Client: My target is a CheY-like chemotaxis protein from Arcicella: MKLNLLIVDDDKMVQTLHSIIAKKSGLTDSPINFADGQQAFDFIVNNHGDDAYLILLDINMPIMNGWELLEALQKQALKNQIYVVMVSSSIDQHDLDKASTYEQVISYVSKPLTKDILEGLKAQPQVKHFFEN

My starting binder is this nanobody: QVQLQESGGGLVQPGGSLRLSCAASGFISPFAYLNWVRQAPGEGREWVSSISVKNGDTYYADSVKGRFTIARDNVKNTLYLLMDSLKSDDTAVYYCARGPNYFTTNPDYFESWGQGTQVTVSS

Here is the predicted structure of the unmutated complex.
Amino acid sequence: MKLNLLIVDDDKMVQTLHSIIAKKSGLTDSPINFADGQQAFDFIVNNHGDDAYLILLDINMPIMNGWELLEALQKQALKNQIYVVMVSSSIDQHDLDKASTYEQVISYVSKPLTKDILEGLKAQPQVKHFFEN
Amino acid sequence: QVQLQESGGGLVQPGGSLRLSCAASGFISPFAYLNWVRQAPGEGREWVSSISVKNGDTYYADSVKGRFTIARDNVKNTLYLLMDSLKSDDTAVYYCARGPNYFTTNPDYFESWGQGTQVTVSS
Repeated sequence: MKLNLLIVDDDKMVQTLHSIIAKKSGLTDSPINFADGQQAFDFIVNNHGDDAYLILLDINMPIMNGWELLEALQKQALKNQIYVVMVSSSIDQHDLDKASTYEQVISYVSKPLTKDILEGLKAQPQVKHFFEN
Repeated sequence: QVQLQESGGGLVQPGGSLRLSCAASGFISPFAYLNWVRQAPGEGREWVSSISVKNGDTYYADSVKGRFTIARDNVKNTLYLLMDSLKSDDTAVYYCARGPNYFTTNPDYFESWGQGTQVTVSS
């Protein structure tokens, strides 16, 4: 079972920064970037197999936003393990409560991502086995 | 704006037990980690234990594994630390603290703190 790290954010500079930090933090050697939720959705549903996905998901995007991607993935009843980290420039109580209703969401953090944030995410029980030697 | 208040500290003999409580009021992120941190006289703050608000996963410093148990009552919004087999090295002020939405043992990242409760283990 392979873990695919997806960075879903319409800001190209954020994609670049988060890709660099993800590599340096050992999450993956090859993060996959998408500028909107639809591209990420199509990638996931067209993947044949039992791959796992860790998605660093921005909320505000054109075409399909972060909430819409979560809803779409939930409807697909995929057998793949999907783990979502919501990533936002600001965090408020309403969005935290909403995000907590999605079982696939394992965390909600602010941008920009830092090495400390990513190290903390790697330690979460749902995903830590992907990062152990 | 979360407010945290510890209680349950006191004087105890080596090998004894105590239960600390931390009453929380205000909003706590469902993705946050709640923490116990201790500080002995003249020393820095030492992370002791954490619990995930979302799923209840627990974490312990090596120095307390097997002796301390962290727990949370979601209904009462209260964090507990059950301390068994206490030693003189456990003497400290114990704080509860709300951490960020990711796991860290570094107290510099903790966002809200109680005022602390003294635990003294006398020989």

How does it sit?

Consultant: Numbering sequentially along each chain, CDR1 rests F27 on target Q93 and L96, and P30 on target L96 and S100, while F31 nestles between that helix and target residues V105 to Y108. In CDR2, K54 hydrogen-bonds to the target's V105 backbone and D57 meets target P125. In CDR3, N101 bonds to target S107 and Y108, while Y102 and Y109 lie against the helix carrying target D116. All structures and binding outcomes here are computed predictions, not measurements.

Client: With Y33Q/F103P, would you call the result a stronger or weaker binder?

Consultant: Neither; predicted binding is comparable. Q33 gives up a glancing contact with target Q124, while P103 settles against target G120, A123 and Q124. The hydrogen bond to target D116 passes from binder Y109 to Y102. These changes may offset each other. The starting design remains the incumbent, our best so far.

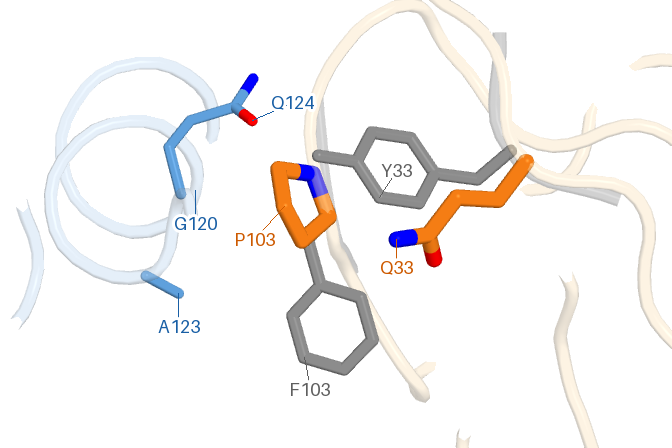
Y33Q/F103P beside target G120, A123 and Q124, with old side chains gray, new ones orange and target residues blue. In every panel, a dashed line is a polar contact in that particular model; some don't hold up in repeat predictions, and the text doesn't count them.

Client: Is Y59I harmful or helpful?

Consultant: Helpful, the predictions suggest. In CDR2, tyrosine only grazes target A123, Q124 and P125, whereas isoleucine sits against P125. A compact hydrocarbon probably suits the proline ring better. Contacts also shift elsewhere: binder Y102 gains a hydrogen bond to target D116, and N101 loses its bonds to target S107 and Y108. This variant becomes the incumbent.

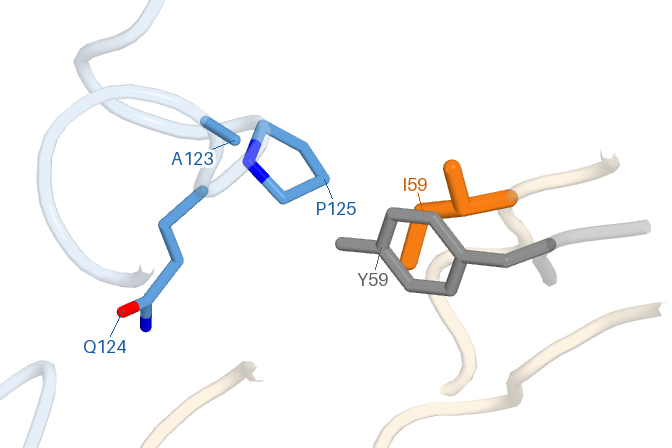
Y59I with target A123, Q124 and P125.

Client: Does F31Y/Y109F reduce affinity for the target?

Consultant: Yes, predicted affinity decreases. Y31 hydrogen-bonds to the backbone of target A99 and S100 but leaves L96, while F109 stays against target D116. A hydroxyl may be awkward in the partly hydrophobic site around binder position 31, though either mutation could be responsible. Neither is kept.

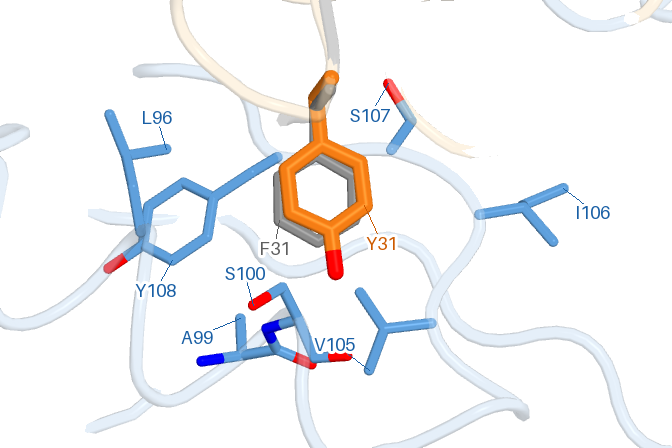
F31Y among target L96, A99, S100 and V105 to Y108.

Client: Would F27Y make a stronger or weaker binder?

Consultant: Stronger, as modelled. The ring keeps its place against target Q93 and L96, and tyrosine adds a hydrogen bond to target D97. Giving that carboxylate a partner without sacrificing packing plausibly explains the gain. Y27 joins I59 in the incumbent.

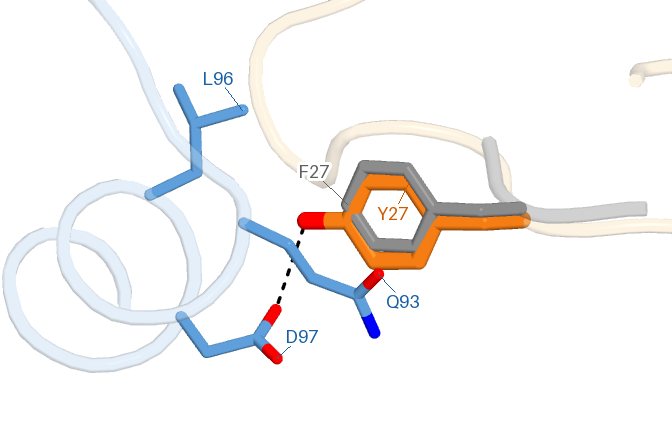
F27Y with target Q93, L96 and D97.

Client: Does K54F help or harm?

Consultant: It harms predicted binding. Lysine lies against target S100 and hydrogen-bonds to the backbone of target Y102 and V105. Phenylalanine cannot donate those bonds and only brushes target V105 and Q126, so this loop seems to want a donor for its carbonyls. K54 stays.

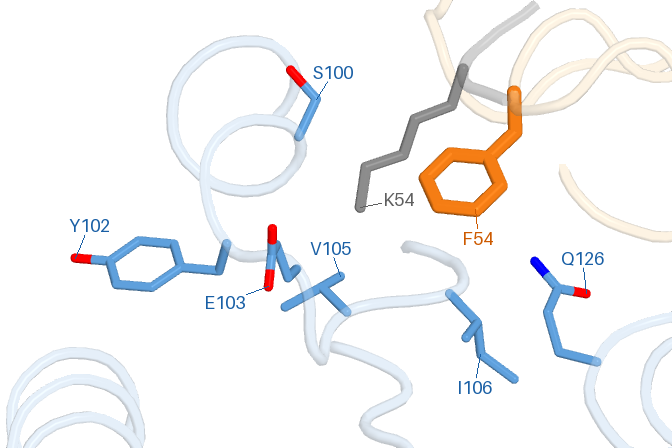
K54F near target S100, Y102, V105 and Q126.

Client: Does N101L reduce affinity?

Consultant: Yes, computed affinity falls sharply. In the incumbent, N101 rests on target Y108 and shares a backbone-to-backbone hydrogen bond with it. Leucine instead meets target I91 and L96, its backbone bonding to target S107, while binder Y27 and P30 lose hold of L96. The hydrophobic side chain may pull CDR3 out of its fit along the strand. N101 stays.

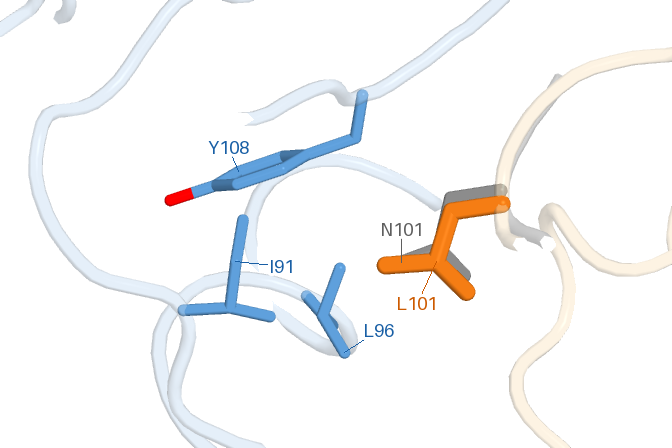
N101L with target I91, L96 and Y108.

Client: Would Y27F/D57N bind more strongly or more weakly?

Consultant: More weakly, by prediction. F27 loses the hydrogen bond to target D97, while N57 touches target P125 just as aspartate does. Since this reverses the helpful F27Y, the missing hydroxyl is the likelier cause; the effect of D57N alone is unknown. The incumbent stands.

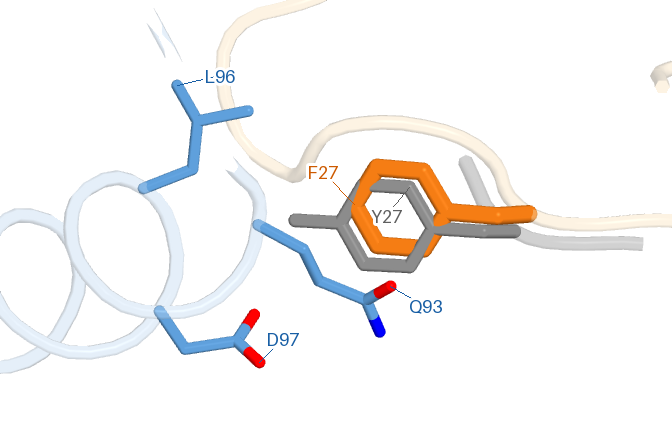
Y27F with target Q93, L96 and D97.

Client: Is S29W harmful or helpful?

Consultant: Neither, in the predictions. In CDR1, serine only skims target L96. Tryptophan leans on it, as binder N101 now does, but binder Y27 loses that contact. This looks like an exchange of partners with no net benefit, and S29 stays.

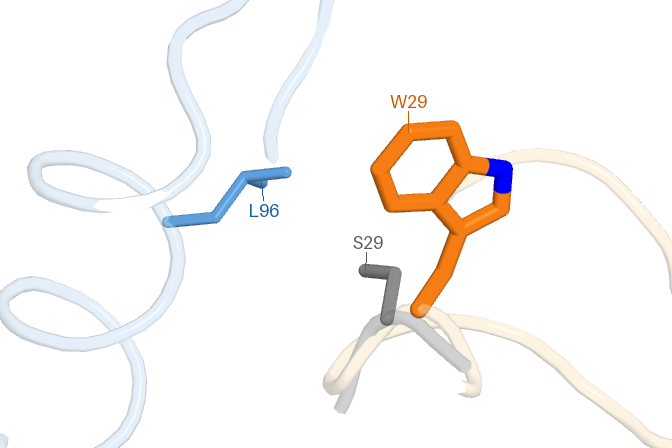
S29W beside target L96.

Client: Does Y27F/N101D lower affinity?

Consultant: Yes, predicted affinity drops steeply. F27 again lacks the bond to target D97, and D101 trades its packing and backbone bond with target Y108 for a backbone bond to S107. Placing a charge in a sheltered site could add to the cost, but this pair does not isolate that effect. Both are discarded.

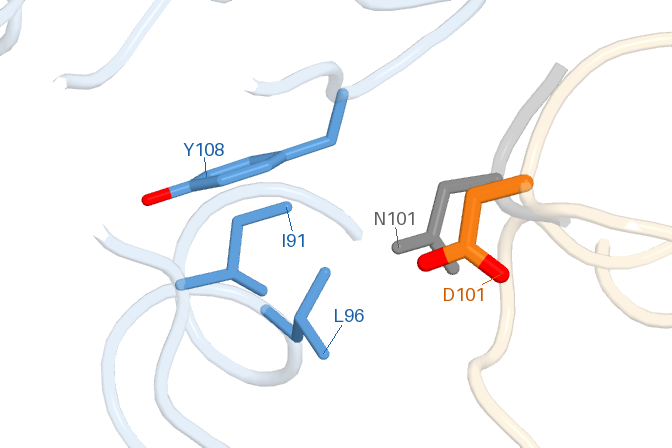
N101D with target I91, L96 and Y108.

Client: With Y102A, is the binder stronger or weaker?

Consultant: Weaker, as computed. Binder Y102 covers target V109, D116 and I117 and hydrogen-bonds to D116. Alanine makes only faint contact with target S107, I117 and Q124, and is presumably too small to replace the ring. The tyrosine stays.

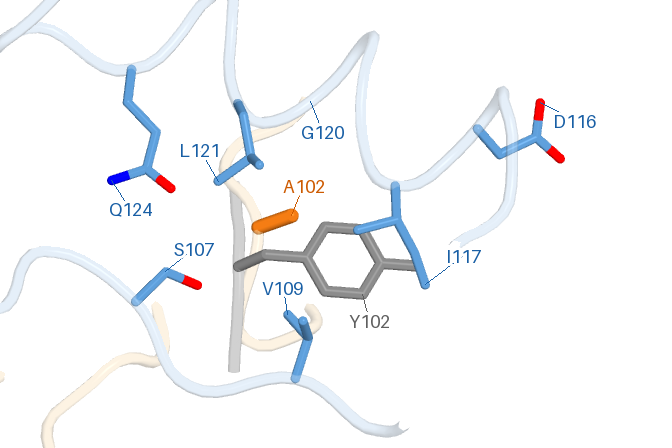
Y102A near target S107, V109, D116, I117 and Q124.

Client: Would F31L help or harm?

Consultant: Neither, going by modelled binding. Leucine retains target A99, S100, V105 and I106 but lets go of L96, S107 and Y108. Binder S29 and N101 take over from Y27 and P30 against target L96. A smaller hydrophobic residue seems adequate once its neighbors adjust, but the incumbent keeps F31.

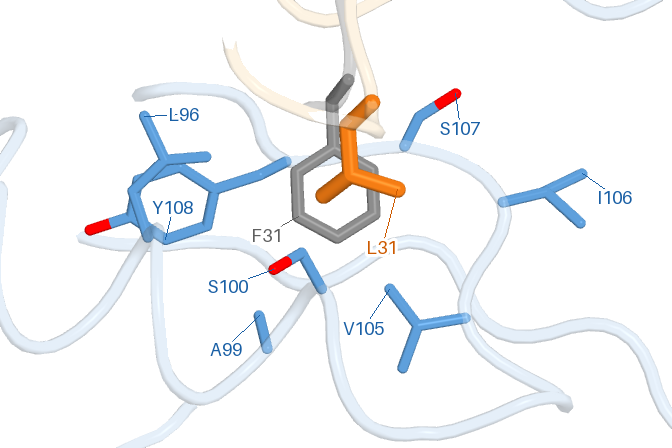
F31L among target L96, A99, S100 and V105 to Y108.

Client: Does Y27M reduce affinity?

Consultant: Yes, affinity is expected to decrease. Methionine keeps target Q93 but loses L96 and the bond to D97, and binder P30 also slips off L96. A flexible side chain without a hydroxyl appears to be a poor substitute, so Y27 stays.

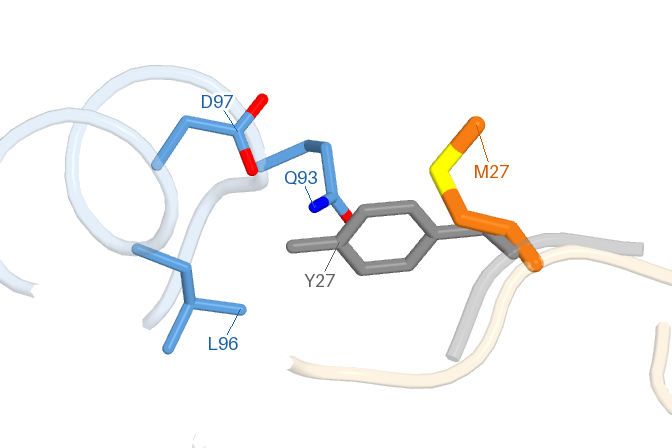
Y27M with target Q93, L96 and D97.

Client: Would S52W/Y109L give a stronger or weaker binder?

Consultant: Stronger, by prediction. In CDR2, S52 has no stable partner, whereas tryptophan reaches target I106 and Q126. L109 preserves packing against target D116. Elsewhere, binder N101 recovers its original hydrogen bonds and the F103 backbone bonds to target Q124, though binder D57 leaves target P125. The large indole plausibly fills unused space, but credit belongs to the pair, and both enter the incumbent.

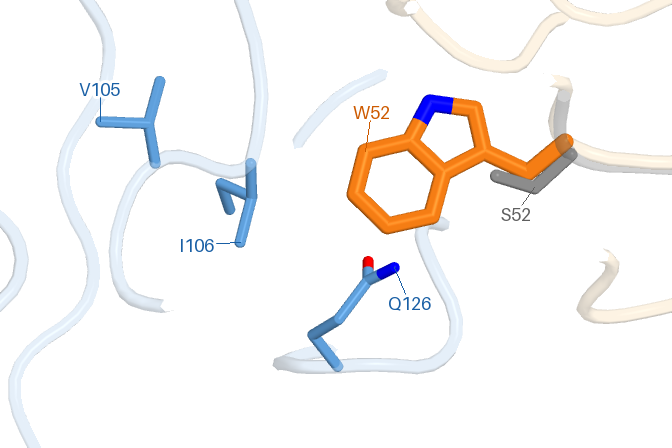
S52W with target V105, I106 and Q126.

Client: Is F103R/L109T harmful or helpful?

Consultant: Harmful, as modelled. R103 keeps target A123 but loses the packing and backbone bond with Q124. T109 no longer holds target D116, and binder I59 leaves target P125. These more polar side chains may cover the helix less well, though their effects cannot be separated. Neither is kept.

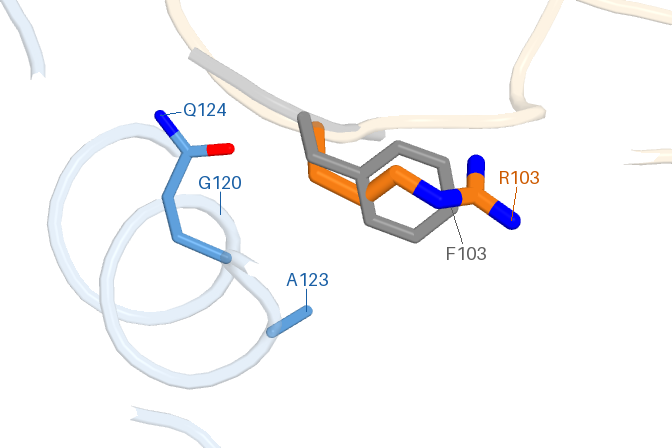
F103R with target G120, A123 and Q124.

Client: Does Y27F/F103G cost affinity?

Consultant: Yes, predicted affinity declines. F27 loses target D97. G103 retains the backbone bond to target Q124 but has no side chain to lay against A123 and Q124. The missing hydroxyl could itself explain a decline, so glycine's share is uncertain. The incumbent stands.

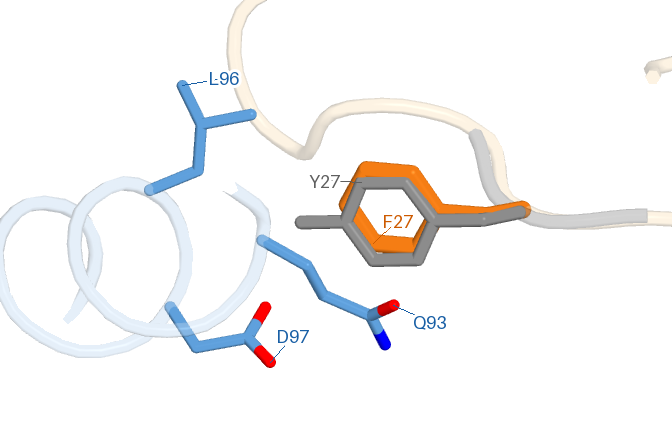
Y27F beside target Q93, L96 and D97.

Client: Would you call N101Q/Y102F stronger or weaker?

Consultant: Weaker, as computed. Q101 keeps the bonds to target S107 and Y108 and also reaches L96, while F102 keeps target D116 and I117 and adds V109. However, neighboring F103 shifts toward target G120, losing its packing and bond with Q124. That displacement may outweigh the additions, whichever mutation causes it. Neither is kept.

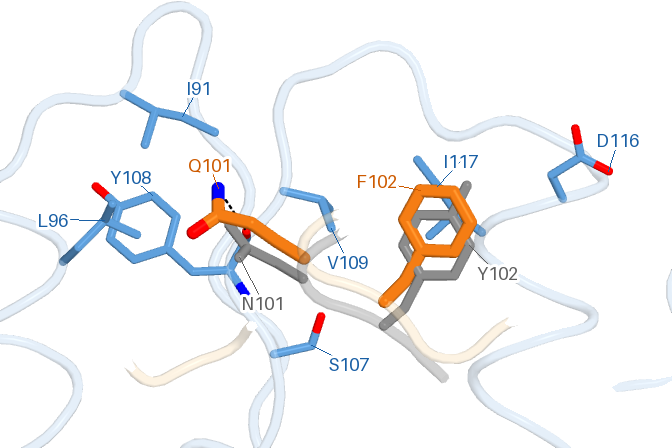
N101Q/Y102F near target L96, S107, Y108, V109, D116 and I117.

Client: Is S29V helpful or harmful?

Consultant: Very harmful to predicted binding. Valine presses on target L96, which serine only grazes. Binder Y27 and P30 lose L96, and F103 loses its backbone bond to target Q124. Branching near the backbone might distort CDR1, but F31L tolerates similar losses at L96, so the contacts do not fully explain this large drop. S29 stays.

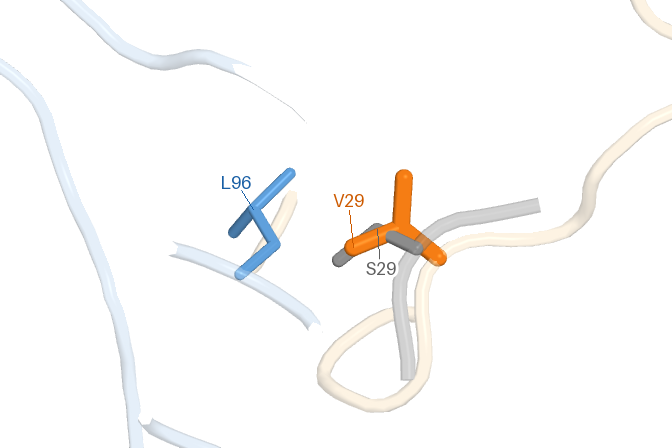
S29V beside target L96.

Client: Which design is best overall?

Consultant: The incumbent carrying F27Y/S52W/Y59I/Y109L. It has a confidently modelled interface and is predicted to bind far better than the start. Its sequence is: QVQLQESGGGLVQPGGSLRLSCAASGYISPFAYLNWVRQAPGEGREWVSSIWVKNGDTIYADSVKGRFTIARDNVKNTLYLLMDSLKSDDTAVYYCARGPNYFTTNPDLFESWGQGTQVTVSS

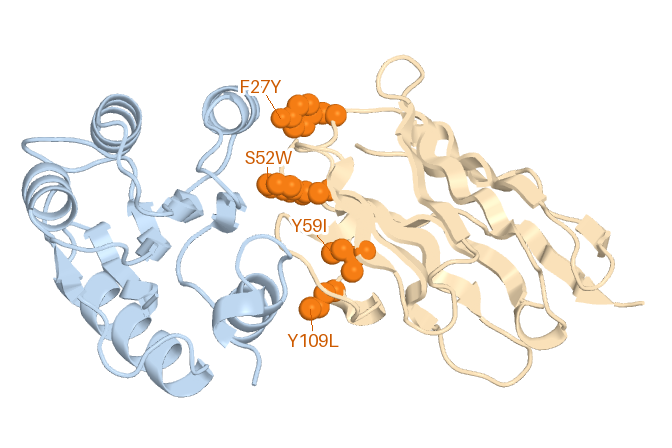
The final complex, with the target pale blue, the binder pale orange and side chains that differ from the start as orange spheres.

Client: What does this target want from a binder?

Consultant: The predictions favor hydrophobic packing held in place by well-positioned hydrogen bonds. In CDR1, that means tyrosine at 27 to reach target D97, and phenylalanine or leucine at 31 against target A99, V105 and I106. In CDR2, they favor lysine at 54 for the target's backbone carbonyls and isoleucine at 59 for target P125. Tryptophan at 52, against target I106 and Q126, is favored together with leucine at 109. In CDR3, they favor asparagine at 101 along target S107 and Y108, and tyrosine at 102 over target D116 and I117. Binder F103 covers target A123 and Q124, though evidence there comes only from paired mutations.

They argue against leucine at binder 101, valine at 29, phenylalanine at 54, alanine at 102 and losing the hydroxyl at 27. Aspartate or glutamine at 101 and tyrosine at 31 are suspect, but appear only in pairs. Reaching for target L96 from binder 29 or 101 brings no predicted gain in any variant, so a new contact should be weighed against what it displaces.